# Tuning an antibody against an acyl-CoA thioesterase

The starting design was an antibody Fv set against several loops and strands of an acyl-CoA thioesterase from Fastidiosibacteraceae. All structures and binding outcomes here came from computation, and none was measured.

Target: MNDHTTAFKVLENYGNLVIRTVPMPSDCNHGGTIFGGWILSQIDIGASLAAIHYSSGRVVTKAVEKVTFIKPIHVHNQVDIYAKLSKVGNTSVTFDVYVFVSSRTSINELAVTANIVFVRIDDNHKPIGISKLKKESN

Starting design: VH: EVQLQQSGAELVRPGSSVKISCKGSGYNFTKNFMNWVKQRPGQGLEWIGQIFPAVDLTNYNGKFKGKATLTADKSSSTAYMQLSSLTSEDSAVYFCASTSEKSQDIIVFWGQGTSVTVSS VL: DIVLTQSPASLTVSLGQRATISCRASESLEVRGINLLHWYQQKPGQPPKLLIYRASKLQSGIPARFSGSGSRTDFTLTINPVEADDVATYYCQQNNIALATFGGGTKLEIK

Predicted structure:
Amino acid sequence: MNDHTTAFKVLENYGNLVIRTVPMPSDCNHGGTIFGGWILSQIDIGASLAAIHYSSGRVVTKAVEKVTFIKPIHVHNQVDIYAKLSKVGNTSVTFDVYVFVSSRTSINELAVTANIVFVRIDDNHKPIGISKLKKESN
Amino acid sequence: EVQLQQSGAELVRPGSSVKISCKGSGYNFTKNFMNWVKQRPGQGLEWIGQIFPAVDLTNYNGKFKGKATLTADKSSSTAYMQLSSLTSEDSAVYFCASTSEKSQDIIVFWGQGTSVTVSS
Amino acid sequence: DIVLTQSPASLTVSLGQRATISCRASESLEVRGINLLHWYQQKPGQPPKLLIYRASKLQSGIPARFSGSGSRTDFTLTINPVEADDVATYYCQQNNIALATFGGGTKLEIK
């Protein structure tokens, strides 16, 4: 089944797939449109997984920026969230986030974009330097 | 109804840059991918890249990274392509082409083309 | 890098006959049951025009003598019957919303 890999490769330009989910009716208003807060929580959760992996440690969300709602997300749409590393600071990492929706008749429609910043922290919740290994190996 | 109006033909010297424009009307310019396509005389179609104006999201054919730069001005509904370090291989007709909001995999609307001739 | 191979490169048919153009993809173009393969017609001095989208769906305003078939990696454009107005070059195209590719083209001529 070589075609399986191709489907995931088509969006690699948007970084890594960090969430694939289907919203539930409880995530929607009466009209079946997903609450903006729900998608923001999914963005934070998904991108934080990428940030933890990259920084090799605990992170906290510092900022969610430049959120653009392009089209509504409906109940039972498949929601795919991609996170692409865009900046590495001394204690912080920044991701560009792309939210695509699909249905029976549409595929990979861009619905939301965002920019999100995480800070690596120690056990006392103080900012700590990010490993230079990934930076130096590139 | 939908129109993509491109800027006029360009005659330029090797090593220079050129910027061609594509003004969209009759549809939602900012929420559709604007694509750019190259066609050399007597040759086939070659996809250069695309821009999604609402968020300035760009994707490029690897062959054109460093050669082409795509931008858009949302207030004037105009997309731009800049070609740098021109050589004779860049002499071609360049098309802009847009998707519709319902189907971003389908290029539906095409500009008339802009001829670029690179000669010494 | 998805490669689309069209065959034949040129095709000569008589008026009223059937023309068949093949497009083969180096990878499957199917995403969630939808084949992201489109067909365009280009006449000399004109921009391309969409004929068929998603393998088999006829674009509005295109005559029913144009049809498309196939899935995954193998696709066919059929023109039946061929009319004088069909002298053009035909391109298949894949577009996965991140990257797009055109086939090499098939030039249709009439005897």

Residues are numbered sequentially along each chain, without an antibody numbering scheme. Heavy-chain Lys31 and Phe52 rested on target Ile70, while heavy-chain Leu57 and Asn59 met target Tyr14. Light-chain Val31, Arg32, Ile34 and Leu36 gathered around target Ile107. Each step mutated the best design so far, called the reference.

## Step 1: light-chain I97V

Predicted affinity rose with light-chain I97V, which became the reference. Valine, one carbon smaller, kept this CDR-L3 position's backbone hydrogen bond to target Tyr14 and its packing against target Asn108. Elsewhere, light-chain Glu27 gained a salt bridge to target Lys9, and light-chain Arg32 left both a repulsive neighbor, target Arg20, and a favorable one, target Asp80. The benefit may have come from these indirect adjustments.

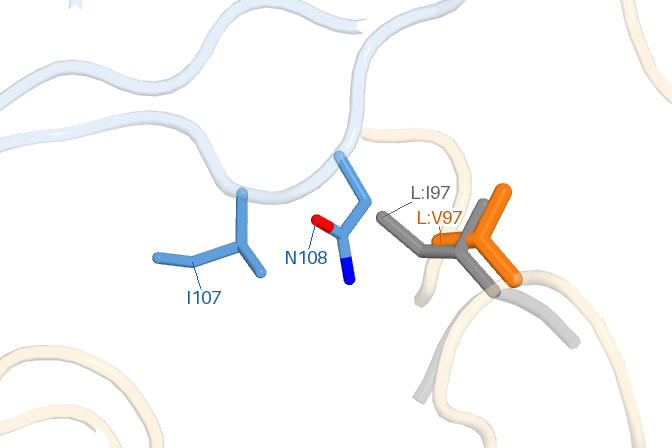
Light-chain I97V near target Ile107 and Asn108, with the old side chain gray, the new one orange and target residues blue. Throughout, dashed lines are the polar contacts of just the one model drawn; only those that persist from model to model count as bonds in the text.

## Step 2: heavy-chain N59T

Heavy-chain N59T, in CDR-H2, lowered predicted affinity and was dropped. Asparagine had both touched target Tyr14 and hydrogen-bonded to it, whereas threonine only touched it. Threonine is also polar, but its hydroxyl sits closer to the backbone and probably could not replace the amide.

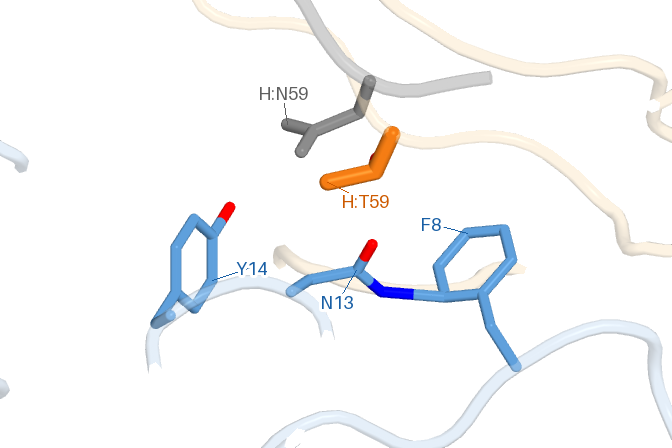
Heavy-chain N59T beside target Phe8, Asn13 and Tyr14.

## Step 3: heavy-chain Q104H

With heavy-chain Q104H, in CDR-H3, predicted affinity held about level, so glutamine stayed. Histidine preserved the packing and the backbone hydrogen bond with target Glu109, and added a side-chain bond to it. Exposed polar groups already bond with water, which may be why the addition brought no clear benefit.

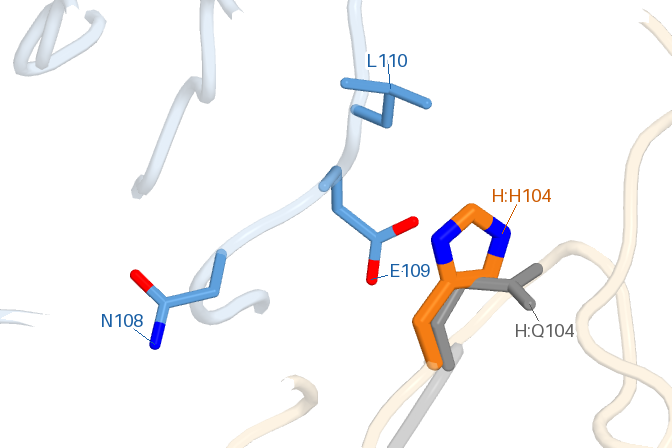
Heavy-chain Q104H with target Asn108, Glu109 and Leu110.

## Step 4: heavy-chain F52M

Heavy-chain F52M left predicted affinity much the same and was not adopted. Methionine lay against target Ile70 and Leu110 just as phenylalanine had, suggesting that this CDR-H2 position needed a greasy side chain more than a ring. The pose shifted, and among other exchanges heavy-chain Lys31 moved its hydrogen bond from the backbone of target Ile70 to that of Phe69.

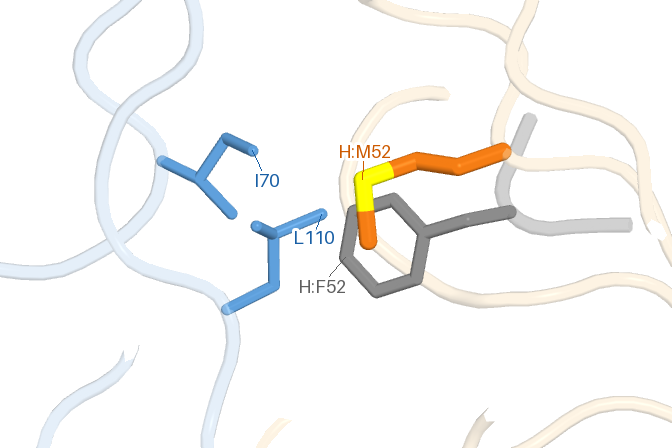
Heavy-chain F52M against target Ile70 and Leu110.

## Step 5: heavy-chain D105R

Heavy-chain D105R raised predicted affinity and joined the reference. The CDR-H3 aspartate had no lasting target contact, but arginine hydrogen-bonded to the backbone of target Asn108. As the pose moved, heavy-chain Ser103 bonded to target Glu109 and heavy-chain Gln104 engaged target Leu110, although light-chain Ala98 lost touch with target Leu11. Arginine's reach probably helped, as may the switch from negative to positive charge near the acidic Glu109.

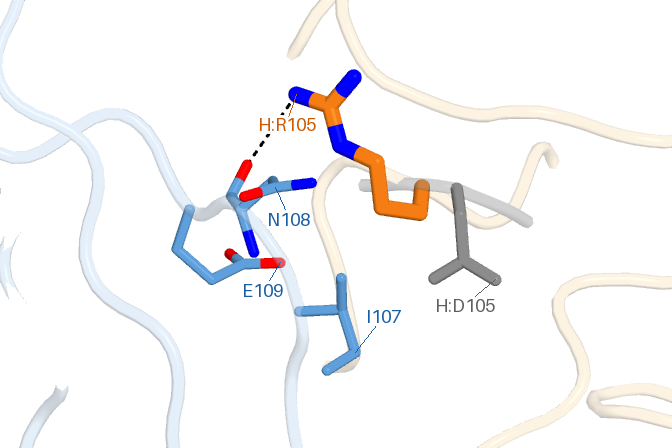
Heavy-chain D105R alongside target Ile107, Asn108 and Glu109.

## Step 6: heavy-chain L57W

Predicted affinity fell sharply with heavy-chain L57W, and the mutation was discarded. Like leucine, tryptophan pressed against target Tyr14 and Tyr98, and it even added a hydrogen bond to Tyr98. However, nearby heavy-chain Asn59 lost its bond to Tyr14. The bulky indole may have crowded this part of CDR-H2, disturbing the same interaction that went missing in step 2.

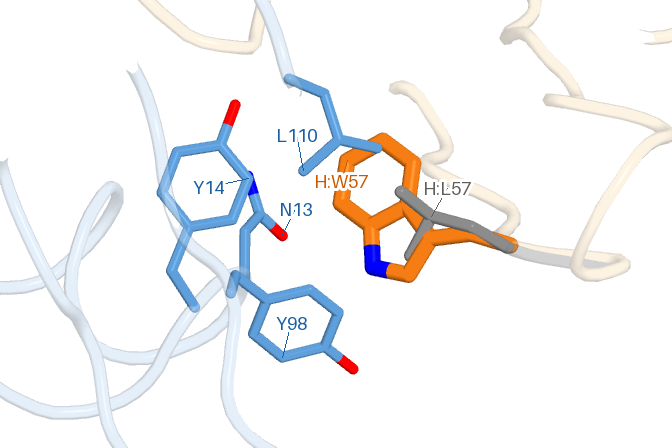
Heavy-chain L57W among target Asn13, Tyr14, Tyr98 and Leu110.

## Step 7: light-chain N96P

Light-chain N96P brought a fall in predicted affinity, leaving the reference as it was. Asparagine had hydrogen-bonded to target Asn108, which proline only grazed. Proline has no hydrogen-bond donor and restricts the backbone, and either property could have been costly in CDR-L3.

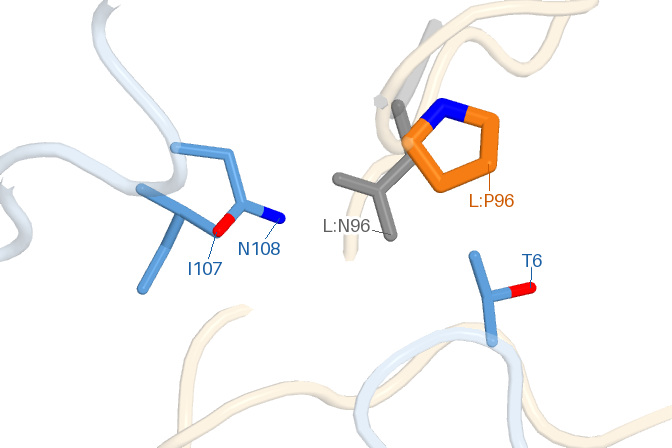
Light-chain N96P with target Thr6, Ile107 and Asn108.

## Step 8: heavy-chain V55S and light-chain V97H

When heavy-chain V55S was paired with light-chain V97H, predicted affinity fell, and neither was kept. In CDR-H2, valine's contact with target Thr68 gave way to a serine contact with target Thr113. Light-chain Val97 had by now settled among target Leu11, Tyr14, Phe100 and Asn108, but histidine lay against target Lys9 instead. Leaving that largely hydrophobic pocket was a plausible cost, though the two mutations were not tested separately.

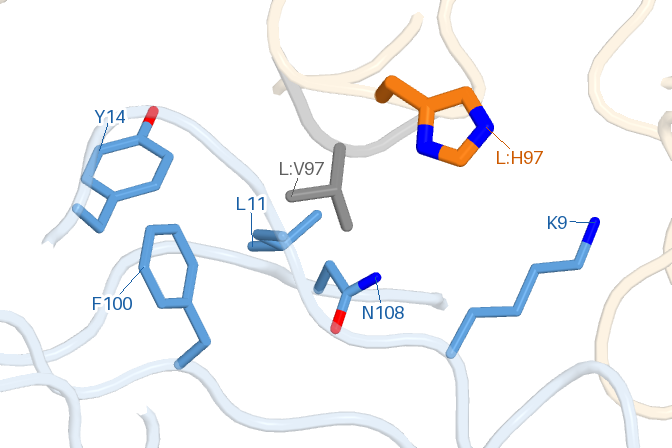
Light-chain V97H with target Lys9, Leu11, Tyr14, Phe100 and Asn108.

## Step 9: heavy-chain E101D and light-chain V97I

Together, heavy-chain E101D and light-chain V97I raised predicted affinity, and both were carried forward. Neither acid at the CDR-H3 position held a stable contact with the target. The restored light-chain isoleucine kept valine's pocket contacts and also reached target Tyr82.

Fuller packing may have helped, but step 1 had favored valine, so any preference for isoleucine would have depended on the altered pose or sequence. The shorter acid might also have acted through the shape of its loop, so neither mutation could be credited alone.

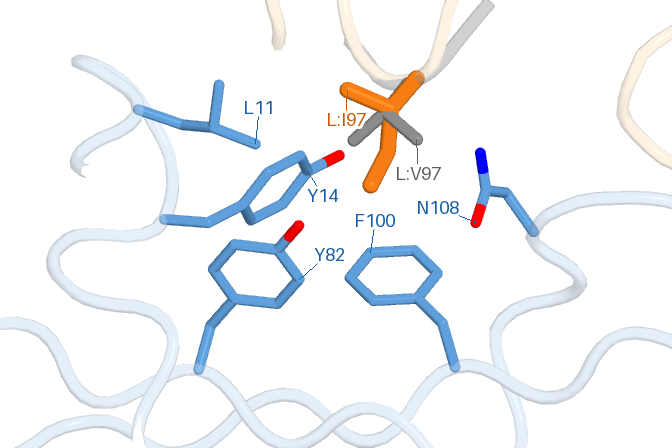
Light-chain V97I among target Leu11, Tyr14, Tyr82, Phe100 and Asn108.

## Step 10: heavy-chain Q104L

Predicted affinity dropped with heavy-chain Q104L, so the reference kept glutamine. Leucine retained the backbone bond to target Glu109 and packed against target Lys71 and Leu110. It gave up the packing on Glu109 and could not reproduce glutamine's hydrogen bond to the Leu110 backbone. Since histidine had been tolerated earlier, this position appeared to prefer a side chain capable of hydrogen bonding.

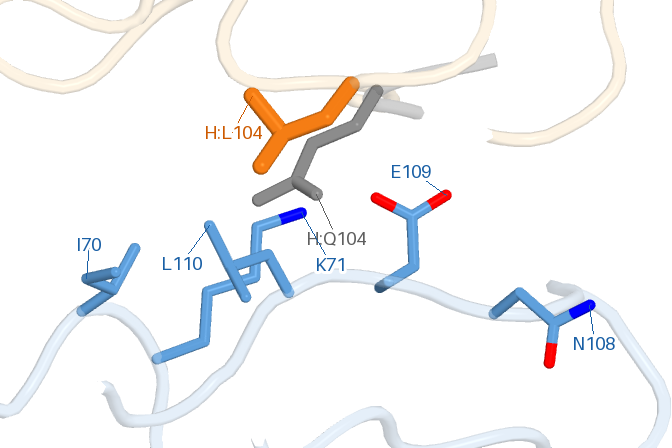
Heavy-chain Q104L with target Ile70, Lys71, Asn108, Glu109 and Leu110.

## Step 11: light-chain R32W and L99S

Combining light-chain R32W and L99S made little difference to predicted affinity, and the pair was set aside. In CDR-L1, tryptophan matched arginine's hydrogen bond and packing with target Gln78 but lost contact with target Ile107. Neither leucine nor serine at light-chain position 99 consistently touched the target. New contacts, from light-chain Ile34 to target Arg104 and light-chain Asn96 to target Asn108, may have offset the loss.

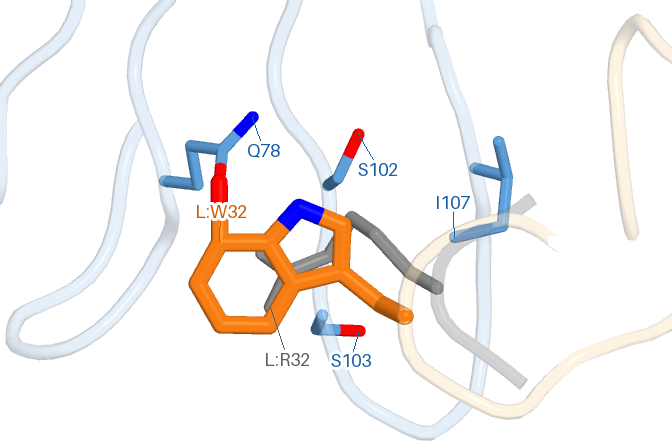
Light-chain R32W near target Gln78, Ser102, Ser103 and Ile107.

## Step 12: light-chain L36A

Predicted affinity was essentially unchanged by light-chain L36A, which was not retained. Leucine had packed against target Ile107, while the small alanine hardly reached it. Light-chain Arg32 also slipped off Ile107, but heavy-chain Arg105 moved onto it and light-chain Ile34 picked up target Ser106. Neighboring side chains seemed able to compensate.

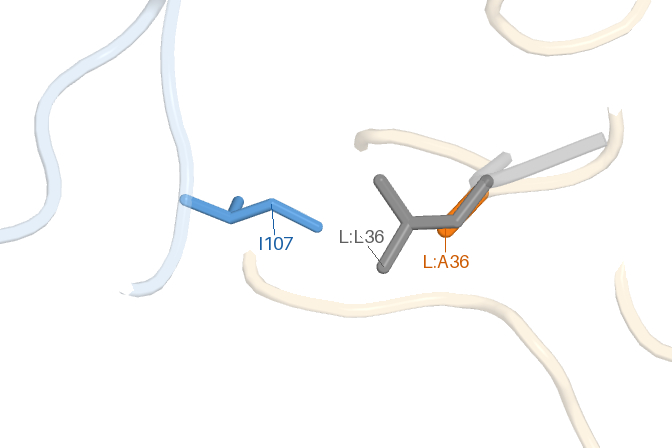
Light-chain L36A next to target Ile107.

## Step 13: heavy-chain S103I

Heavy-chain S103I reduced predicted affinity and was rejected. Serine's hydroxyl had hydrogen-bonded to target Glu109, whereas isoleucine merely brushed that residue and target Thr105. The likely problem was that the acid lost a polar partner with almost no packing gained in return.

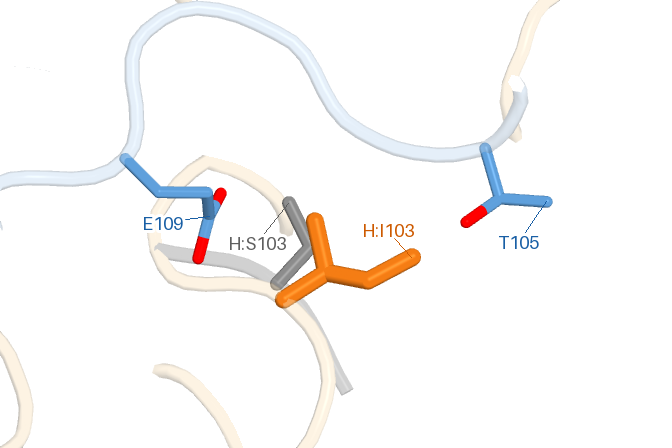
Heavy-chain S103I near target Thr105 and Glu109.

## Step 14: heavy-chain F52I and R105P

Heavy-chain F52I and R105P together produced a steep fall in predicted affinity, and the reference stood. Isoleucine maintained the contacts with target Ile70 and Leu110. Proline lost arginine's bond to the backbone of target Asn108 and only skimmed target Ile107. Heavy-chain Lys31, Asn59 and Lys65 also lost polar links to target Ile70, Asn13 and Glu12, respectively. Proline in CDR-H3 was the more obvious suspect, but the branched isoleucine may have contributed.

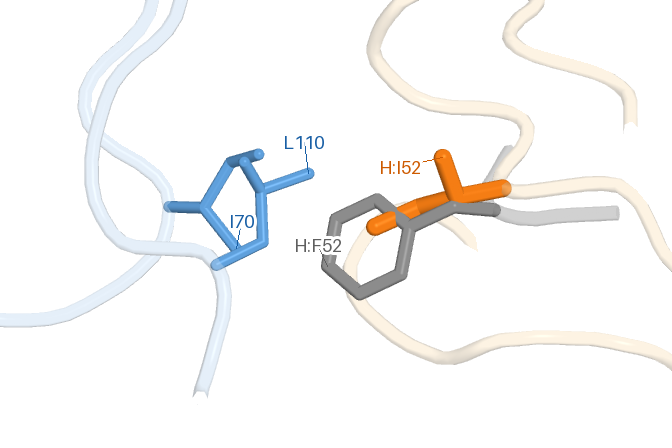
Heavy-chain F52I against target Ile70 and Leu110.

## The final design

The reference from step 9 was the best design overall, with a confidently modelled interface and predicted affinity far above the start. Because light-chain position 97 had returned to isoleucine, it differed from the starting design only by heavy-chain E101D and D105R.

Final design: VH: EVQLQQSGAELVRPGSSVKISCKGSGYNFTKNFMNWVKQRPGQGLEWIGQIFPAVDLTNYNGKFKGKATLTADKSSSTAYMQLSSLTSEDSAVYFCASTSDKSQRIIVFWGQGTSVTVSS VL: DIVLTQSPASLTVSLGQRATISCRASESLEVRGINLLHWYQQKPGQPPKLLIYRASKLQSGIPARFSGSGSRTDFTLTINPVEADDVATYYCQQNNIALATFGGGTKLEIK

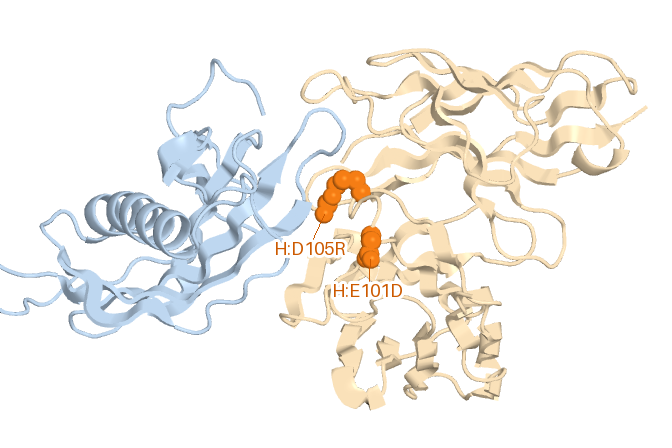
The whole final complex, with the target pale blue, the binder pale orange and side chains that differ from the start as orange spheres.

## What this target wants

The predictions favored hydrogen-bonding side chains in CDR-H3 along target Asn108, Glu109 and Leu110: serine at heavy-chain 103, glutamine at 104 (or histidine, in the earlier pose) and arginine at 105. They also favored heavy-chain Asn59 facing target Tyr14 and light-chain Asn96 near target Asn108.

Nonpolar side chains carried much of the remaining modelled interface. Phenylalanine or methionine at heavy-chain 52 covered target Ile70 and Leu110, and leucine at heavy-chain 57 suited target Tyr14 and Tyr98. Valine or isoleucine at light-chain 97 fitted the pocket around target Leu11, Tyr14 and Phe100. CDR-L1 covered target Ile107 and tolerated some change at light-chain positions 32 and 36.

The predictions argued against tryptophan at heavy-chain 57, threonine at heavy-chain 59, greasy replacements at heavy-chain 103 or 104, and proline at light-chain 96. Proline at heavy-chain 105 and histidine at light-chain 97 also looked unfavorable, though each was tried only alongside another mutation.